# Designing a minibinder against a Bacillales SDR oxidoreductase

The target is an SDR family NAD(P)-dependent oxidoreductase from Bacillales, possibly a single domain of it.

Target sequence: RNNVQIVTIDLYKVNDIQNAIEKLDKPIDILINCAGNNYFVPALEVSEENWQKIIDVNLKGTFFLSQSIAKKMISDGIKGKIVNIGSQHGVVANGLRAPYCISKFGLIGLTKVLALEWSTFNILVNCVSPTYVKN

Starting binder sequence: SEEKEREVNALQLEIAEVVENVDDESEEAVERAHDRIAELSERILDIYPDEGYKRLLVPFTFPGGKPYLQIV

In silico complex, binder last:
């Protein structure tokens, strides 16, 4: 239980993701995809750089990390889990977060497709979202 | 088993909240976040005592640096 290991990875670079996962010598049972950029900027002022920083980590990086982990799970014979974290405000937008909100909506679609395709490998792919309940 | 899944989901959401709220420009805050993520991850693994689940991977971001994978 005290075998905590920290591995550096650049989620902007698919080759870094692939190389980092290939170097792991032990099976991975559960992936929790919660890395993500959020940046507060008005939608009219979103630059391509801001867009890339958010979309490339939250969607592209998550997809390719999940792909590399799923390949490893299959190769290692692991019936694993991949959990993607949705938004607390999936339908309630706070301003200043357009690329972030777009990425979190896209993550739901990503989760559904991967859950369908990877069920035949006994890999569960789920999205867990906080719920705001006015009580 | 549904009760275990609810408990795991709550722990997973707590991990995500730690990651989302870390002040990644403070080395102390990042270090505390690593410790807290490791604690929450160990609780998740304890819920699955059938030993099929031994390793959990959580991406994490440090200040000014590349994201990390924390393996528990």
């Amino acid at each position: 239980r005290n075998n905590v290991q920290i591995v550096t990875i650049d989620l902007y670079k698919v080759n870094d993701i692939q190389n980092a996962i290939e170097k792991l010598d032990k099976p991975i049972d559960i992936l929790i995809n919660c890395a993500g950029n959020n940046y507060f900027v008005p939608a009219l002022e979103v630059s391509e750089e801001n867009w890339q920083k958010i979309i490339d980590v939250n969607l592209k990086g998550t997809f390719f990390l999940s792909q590399s982990i799923a390949k490893k799970m299959i190769s290692d014979g692991i019936k694993g889990k991949i959990v993607n974290i949705g938004s607390q405000h999936g339908v309630v937008a706070n301003g200043l977060r357009a690329p972030y909100c777009i990425s979190k909506f896209g993550l739901i679609g990503l989760t559904k497709v991967l859950a369908l395709e990877w069920s035949t490998f006994n890999i569960l792919v789920n999205c867990v979202s906080p719920t705001y309940v006015k009580n | 088993s549904e009760e275990k899944e609810r408990e795991v989901n709550a722990l997973q959401l707590e991990i995500a909240e730690v990651v989302e709220n870390v002040d990644d420009e403070s080395e102390e805050a990042v270090e505390r976040a690593h410790d807290r993520i490791a604690e929450l991850s160990e609780r998740i693994l304890d819920i699955y005592p059938d030993e099929g689940y031994k390793r959990l991977l959580v991406p994490f971001t440090f200040p000014g640096g590349k994201p990390y994978l924390q393996i528990v």

Nothing here rests on measurement: every structure and every outcome is a computed prediction.

## The binder's second strand and the loop before its first

Trial 1 makes the mutations H34Y and L69F. Against the parent sequence, meaning the best design so far, the predicted outcome is a wash. In the binder's second helix, Tyr34 meets target Ile6 as histidine did. In its second strand, Phe69 keeps the backbone pairing with target Val7 and extends its side-chain contacts from target Ile9 to Val7 and Ala20. The rings fit without evident benefit, and neither is kept.

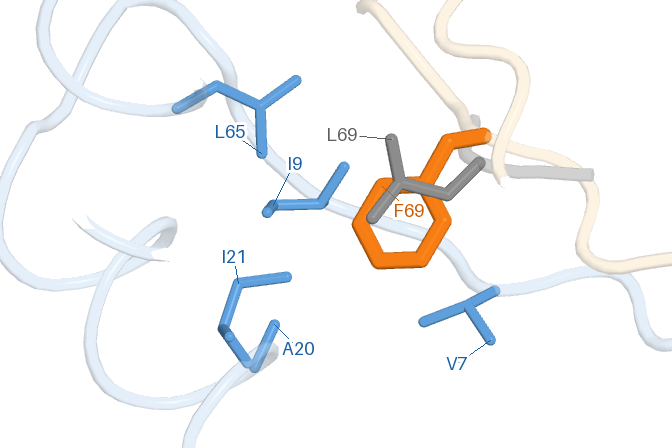
L69F, with the old side chain in gray, the new one in orange, and target Val7, Ile9, Ala20, Ile21 and Leu65 in blue. The close-ups each come from a single predicted structure, whose polar contacts are dashed; a bond that most other predictions lack is treated as absent in the text.

Trial 2 combines K54L and L56T, and this variant is predicted to bind far worse. In the parent, the backbone of loop residue Lys54 hydrogen-bonds to target Asp29, while Leu56 in the first strand rests against target Ile30 and Ile32. The variant cannot be placed reliably and is dropped. A greasy residue in the loop or a branched, polar one in the strand could be responsible.

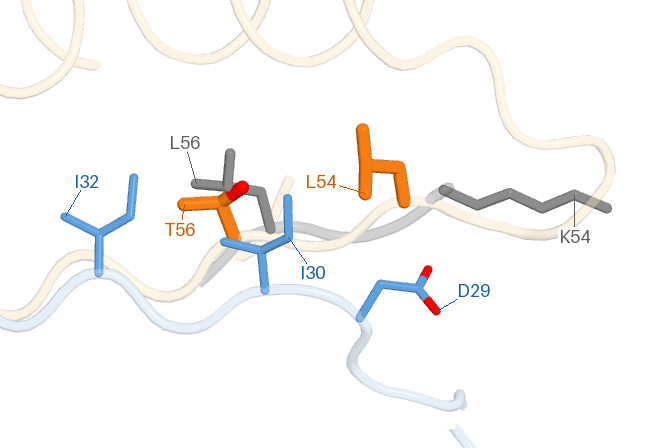
K54L and L56T beside target Asp29, Ile30 and Ile32.

In trial 3, Y53E with L69Y makes predicted binding weaker. The binder's Tyr53 lies against target Asp29, Ile30 and Lys81, whereas glutamate only grazes Asp29, a like charge. Binder Tyr69 retains its backbone pairing and contacts target Val7, Ile9, Leu11 and Leu65. Losing the loop's aromatic ring seems the likelier cause, though neither mutation is tested alone. The parent stays.

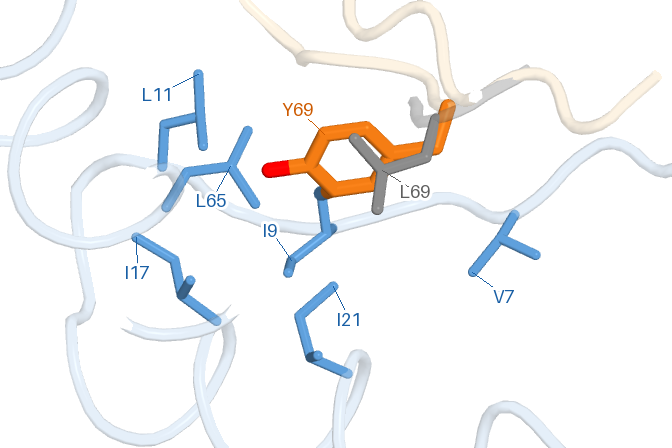
L69Y among target Val7, Ile9, Leu11 and Leu65.

Trial 4, I71W, is expected to leave binding about unchanged. Near the binder's C terminus, Ile71 pairs with the backbone of target Gln5 and touches Gln5 and Leu24. Tryptophan only skims target Asn3, Val4, Gln5 and Ile28. The contacts do not explain why this looser fit costs so little. The mutation is not kept.

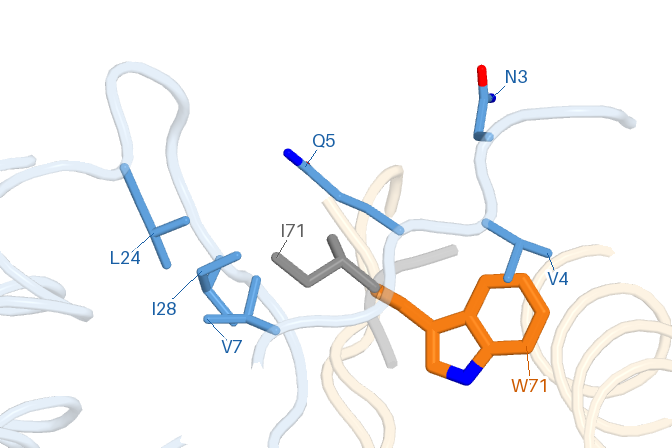
I71W near target Asn3, Val4, Gln5, Leu24 and Ile28.

## The binder's first helix and its two strands

In trial 5, the E5W variant, the modelled interaction is preserved. Position 5 of the binder's first helix makes no lasting contact with the target as either glutamate or tryptophan. A large hydrophobic side chain presumably needs a partner surface to be useful, and the parent keeps Glu5.

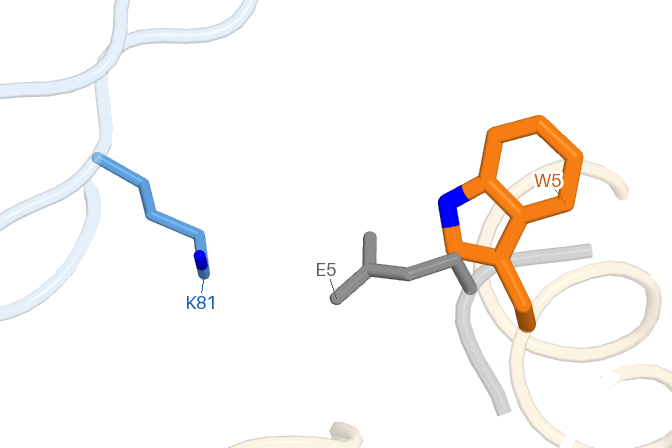
E5W shown with target Lys81.

Swapped into the parent sequence in trial 6, I71L does not appreciably alter predicted binding. Binder Leu71 holds the backbone pairing and side-chain contact with target Gln5 but loses target Leu24. That contact therefore appears dispensable. Isoleucine stays.

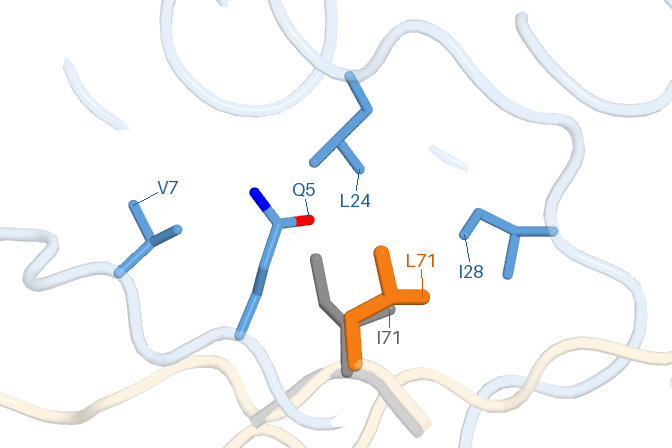
I71L with target Gln5, Val7, Leu24 and Ile28.

The computed outcome of trial 7, L57R, is a loss relative to the parent. Binder Leu57 pairs its backbone with target Ile30 and Ile32 and sets its side chain among target Ile28, Leu31 and Ile69. With arginine, no dependable binding arrangement emerges. This hydrophobic patch probably cannot compensate for burying a charge, and the mutation is discarded.

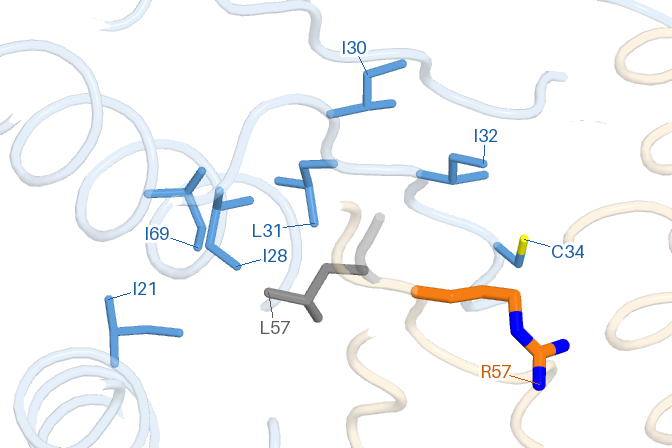
L57R among target Ile28, Ile30, Leu31, Ile32 and Ile69.

Trial 8 pairs K54Q with R55S, and the interface is predicted to bind much as before. Binder Gln54 keeps the backbone hydrogen bond to target Asp29. Binder Ser55 preserves the pairing with target Asp29 and Ile30, trading arginine's contact with the like-charged target Lys26 for hydrogen bonds to the backbone of Pro27 and Asp29. Both positions seem to work largely through their main chain. The parent is unchanged.

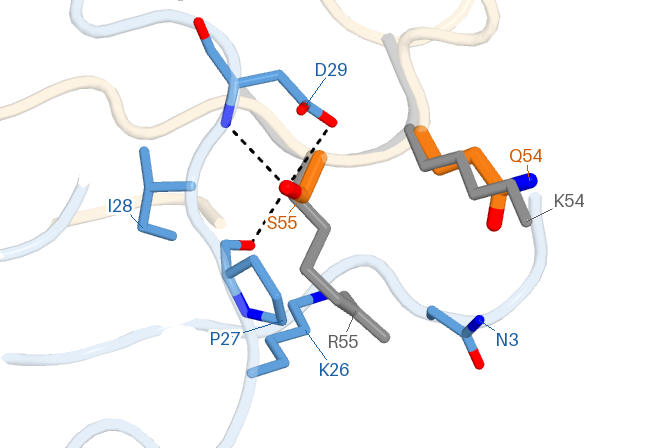
K54Q and R55S near target Lys26, Pro27, Ile28 and Asp29.

In trial 9, F60D makes modelled binding weaker. Phe60, in the binder's first strand, only brushes target Ala35, yet the aspartate variant has no well-defined placement. So light a contact hardly explains the loss. The ring may support the binder's own fold, or a charge may be unwelcome here. Phenylalanine is retained.

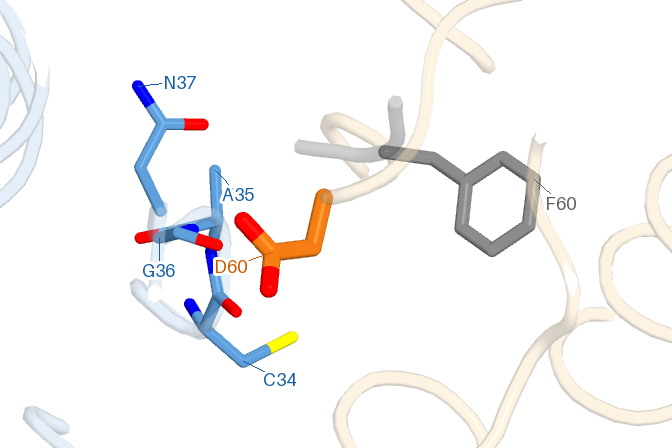
F60D laid onto the parent's pose, with target Cys34, Ala35, Gly36 and Asn37.

Trial 10 brings L13I and L69I, which are expected to leave binding much the same. In the binder's first helix, Ile13 covers target Val128, Ser129 and Pro130 as leucine did. Binder Ile69 keeps its links to target Val7 and Ile9 and adds Leu65. Both sites apparently tolerate a differently branched hydrophobic side chain, and neither mutation is carried forward.

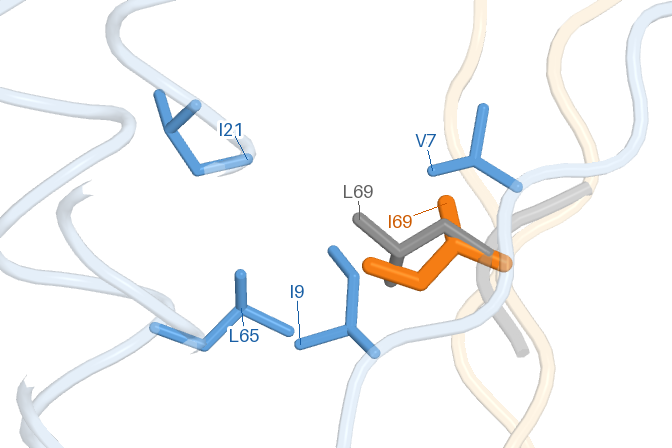
L69I with target Val7, Ile9, Ile21 and Leu65.

In trial 11, the variant with R55D and L57F, the predicted interaction is greatly weakened. The parent's Arg55 and Leu57 pair along target Asp29 to Ile32, but the variant finds no trustworthy position and is rejected. Phenylalanine may crowd the site by target Ile28 and Leu31, or aspartate may be repelled by target Asp29. This trial cannot separate the two.

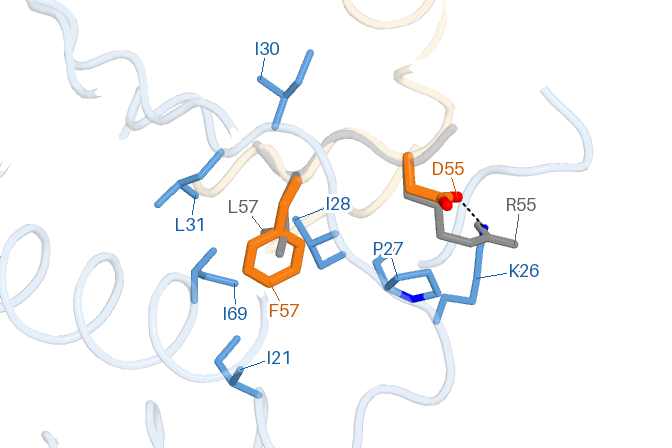
R55D and L57F beside target Lys26, Ile28, Ile30, Leu31 and Ile69.

Introduced together in trial 12, I15F and Y68F impair predicted binding. In the parent, Ile15 of the first helix lightly touches target Ile32 and Cys34, and Tyr68 of the second strand lies over target Ile6 and Thr8. The variant's placement is uncertain, so contacts cannot tell us whether the added bulk or the missing hydroxyl matters. Both mutations are dropped.

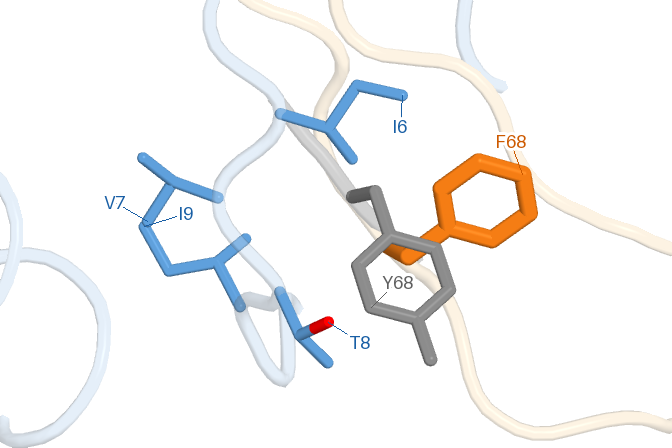
Y68F with target Ile6, Val7, Thr8 and Ile9.

## The strands along the target's sheet

For trial 13, P59A, the predicted outcome is a large gain over the parent. Pro59, in the binder's first strand, sits against target Leu31, Asn33 and Ala35. Alanine instead forms backbone hydrogen bonds with target Ile32, Cys34 and Ala35, and binder Phe60 settles against Cys34.

Proline has no amide hydrogen to donate, and its ring restricts the backbone, so it often interrupts strand pairing. Replacing it probably lets the binder's strand zip further along the target's. The mutation stands alone, so it earns the credit, and P59A enters the parent sequence.

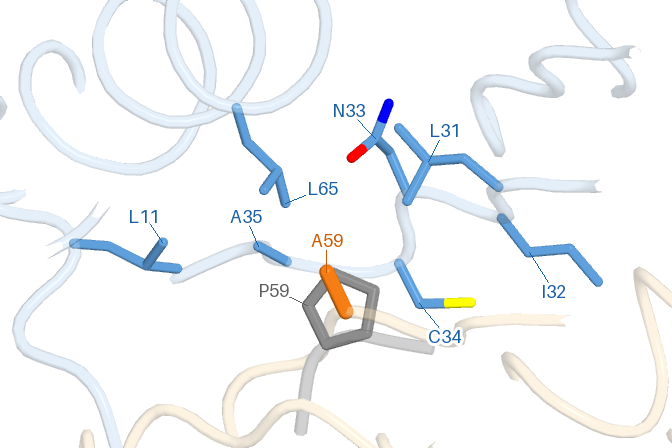
P59A alongside target Leu31, Ile32, Asn33, Cys34 and Ala35.

Trial 14 adds L56A and P67S, and the interface is predicted to bind better. Binder Ala56 gives up leucine's contacts with target Ile30 and Ile32, retaining only a faint touch on Ile30. Binder Ser67 stays against target Leu11 and restores a backbone pairing with Ile9 that the starting design had but the parent lacks. Elsewhere, binder Leu45 reaches target Ile30, and binder Tyr53 hydrogen-bonds to the backbone of target Lys79. Better pairing or a closer seating of the second helix could explain the gain. Both mutations are carried forward.

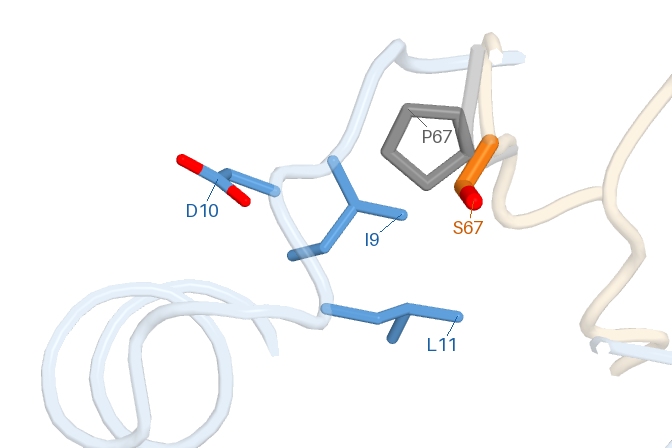
P67S with target Ile9, Asp10 and Leu11.

## The binder's helices and neighbouring strands

In trial 15, A16V with A56K makes computed binding far weaker. The binder shifts on the target. Its position 16 loses light contact with target Cys34 and Ile85, and its position 56 moves from target Ile30 to Ile6. The recently gained contacts of binder Leu45 and Tyr53 also vanish. Extra bulk or a charge against this hydrophobic surface may dislodge the binder, and both alanines stay.

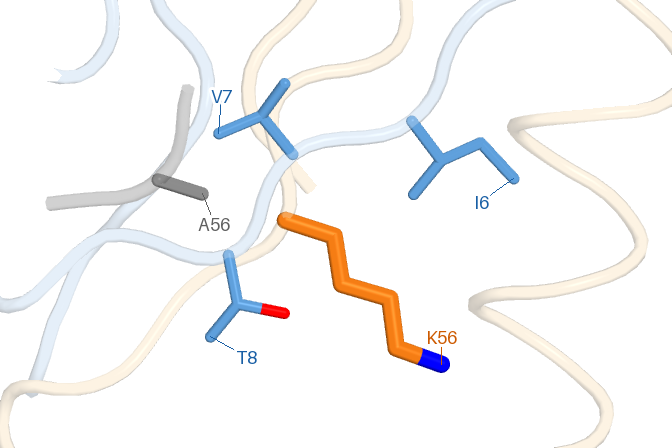
A56K with target Ile6, Val7 and Thr8, the old binder laid onto the new pose.

Trial 16, I44W with I71L, is expected to weaken binding. In the binder's second helix, Trp44 presses on target Ile30, Ile32 and Val83, where isoleucine only grazed the first two. However, binder Tyr48 loses target Ile30 and Lys81, and binder Tyr53 also loses Lys81. Binder Leu71 again lacks the contact with target Leu24. Since I71L alone was neutral in an earlier parent, suspicion falls on tryptophan displacing the loop tyrosines. Neither mutation is kept.

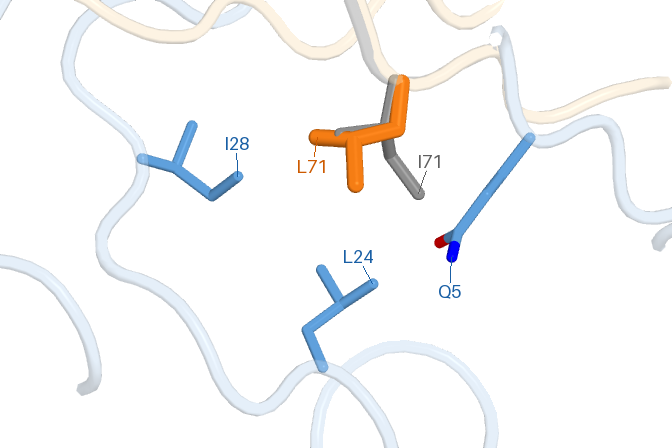
I71L near target Gln5, Leu24 and Ile28.

In trial 17, the variant with Q12A and Q70I, the modelled interaction is strengthened. Position 12 of the binder's first helix exchanges contact with target Val83 for Ile85. In the second strand, Ile70 keeps target Ile6 and lets go of Val4, which binder Val72 now meets. Replacing polar amides beside hydrophobic residues plausibly helps, even though binder Thr61 loses its hold on target Ala35 and Gly36. The pair joins the parent sequence, with the individual contributions unresolved.

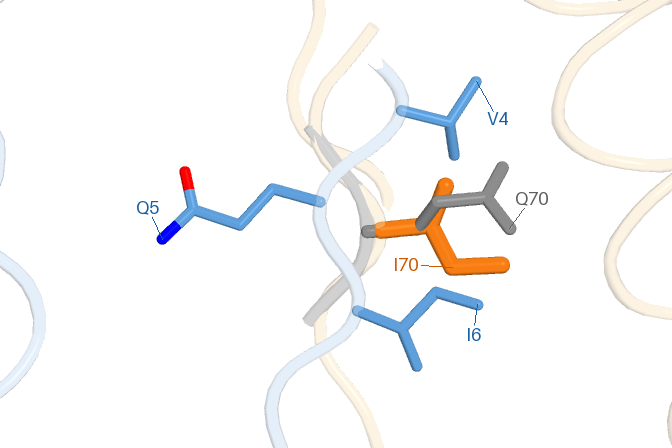
Q70I alongside target Val4, Gln5 and Ile6.

## The binder's loops

Placed in the parent sequence in trial 18, K54R does not noticeably alter predicted binding. Binder Arg54 makes the same backbone hydrogen bond to target Asp29 as lysine, again suggesting a main-chain role. The salt bridge from binder Asp46 to target Arg1 disappears without evident cost. Lysine stays.

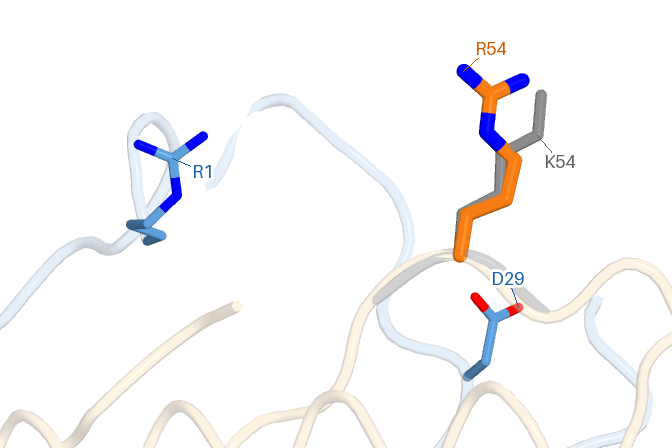
K54R with target Arg1 and Asp29.

For trial 19, G64D, the predicted outcome against the parent is a wash. Position 64 lies in the loop between the binder's strands, and neither residue engages the target consistently. Binder Thr61 regains its contacts with target Ala35 and Gly36 to no clear advantage, and the mutation is not adopted.

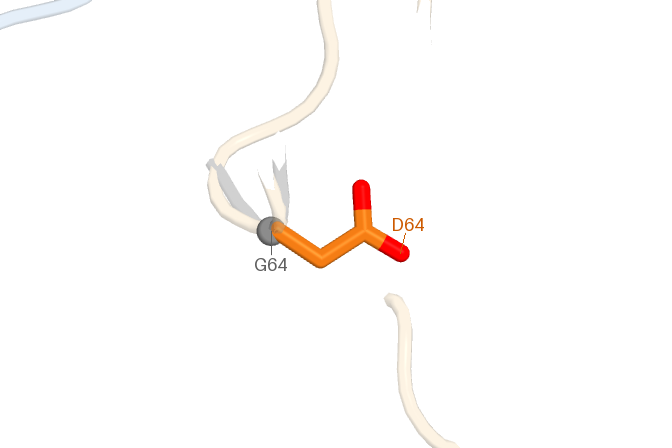
G64D, with no target residue close enough to be drawn.

## The whole interface

The best design carries Q12A, L56A, P59A, P67S and Q70I. It is predicted to bind far better than the starting design, with a confidently modelled interface.

Final binder sequence: SEEKEREVNALALEIAEVVENVDDESEEAVERAHDRIAELSERILDIYPDEGYKRALVAFTFPGGKSYLIIV

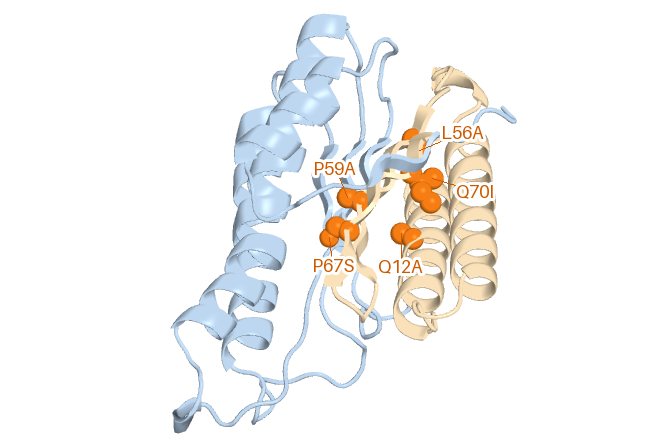
The final complex, with the target in pale blue, the binder in pale orange and the side chains that differ from the start as orange spheres.

The predictions favor, above all, a binder that pairs its strands with the target's. Binder positions 55, 57 and 59 hydrogen-bond along target Asp29 to Ala35, while binder positions 67, 69 and 71 pair with target Ile9, Val7 and Gln5. Alanine in place of proline at 59 is the clearest single improvement. Serine at 67 is favored in combination with alanine at 56.

Around this backbone framework, the predictions favor modestly sized nonpolar side chains: binder Leu57 against target Ile28 and Leu31, leucine or isoleucine at binder position 13 over target Val128 to Pro130, and binder Ala12 and Ile70, introduced together, against target Ile85 and Ile6. They also favor keeping the binder's aromatic Tyr48, Tyr53 and Phe60. Binder positions 69 and 71 accept several hydrophobic residues, position 54 accepts long polar ones, and the mutations at 5 and 64 make little difference.

The clearest things to avoid in the binder are arginine at 57 and aspartate at 60. Paired mutations also cast doubt on glutamate at 53, threonine or lysine at 56, and added bulk at 15, 16, 44 or 57. In these predictions, the target rewards continuous backbone pairing and a snug nonpolar fit more than larger side chains.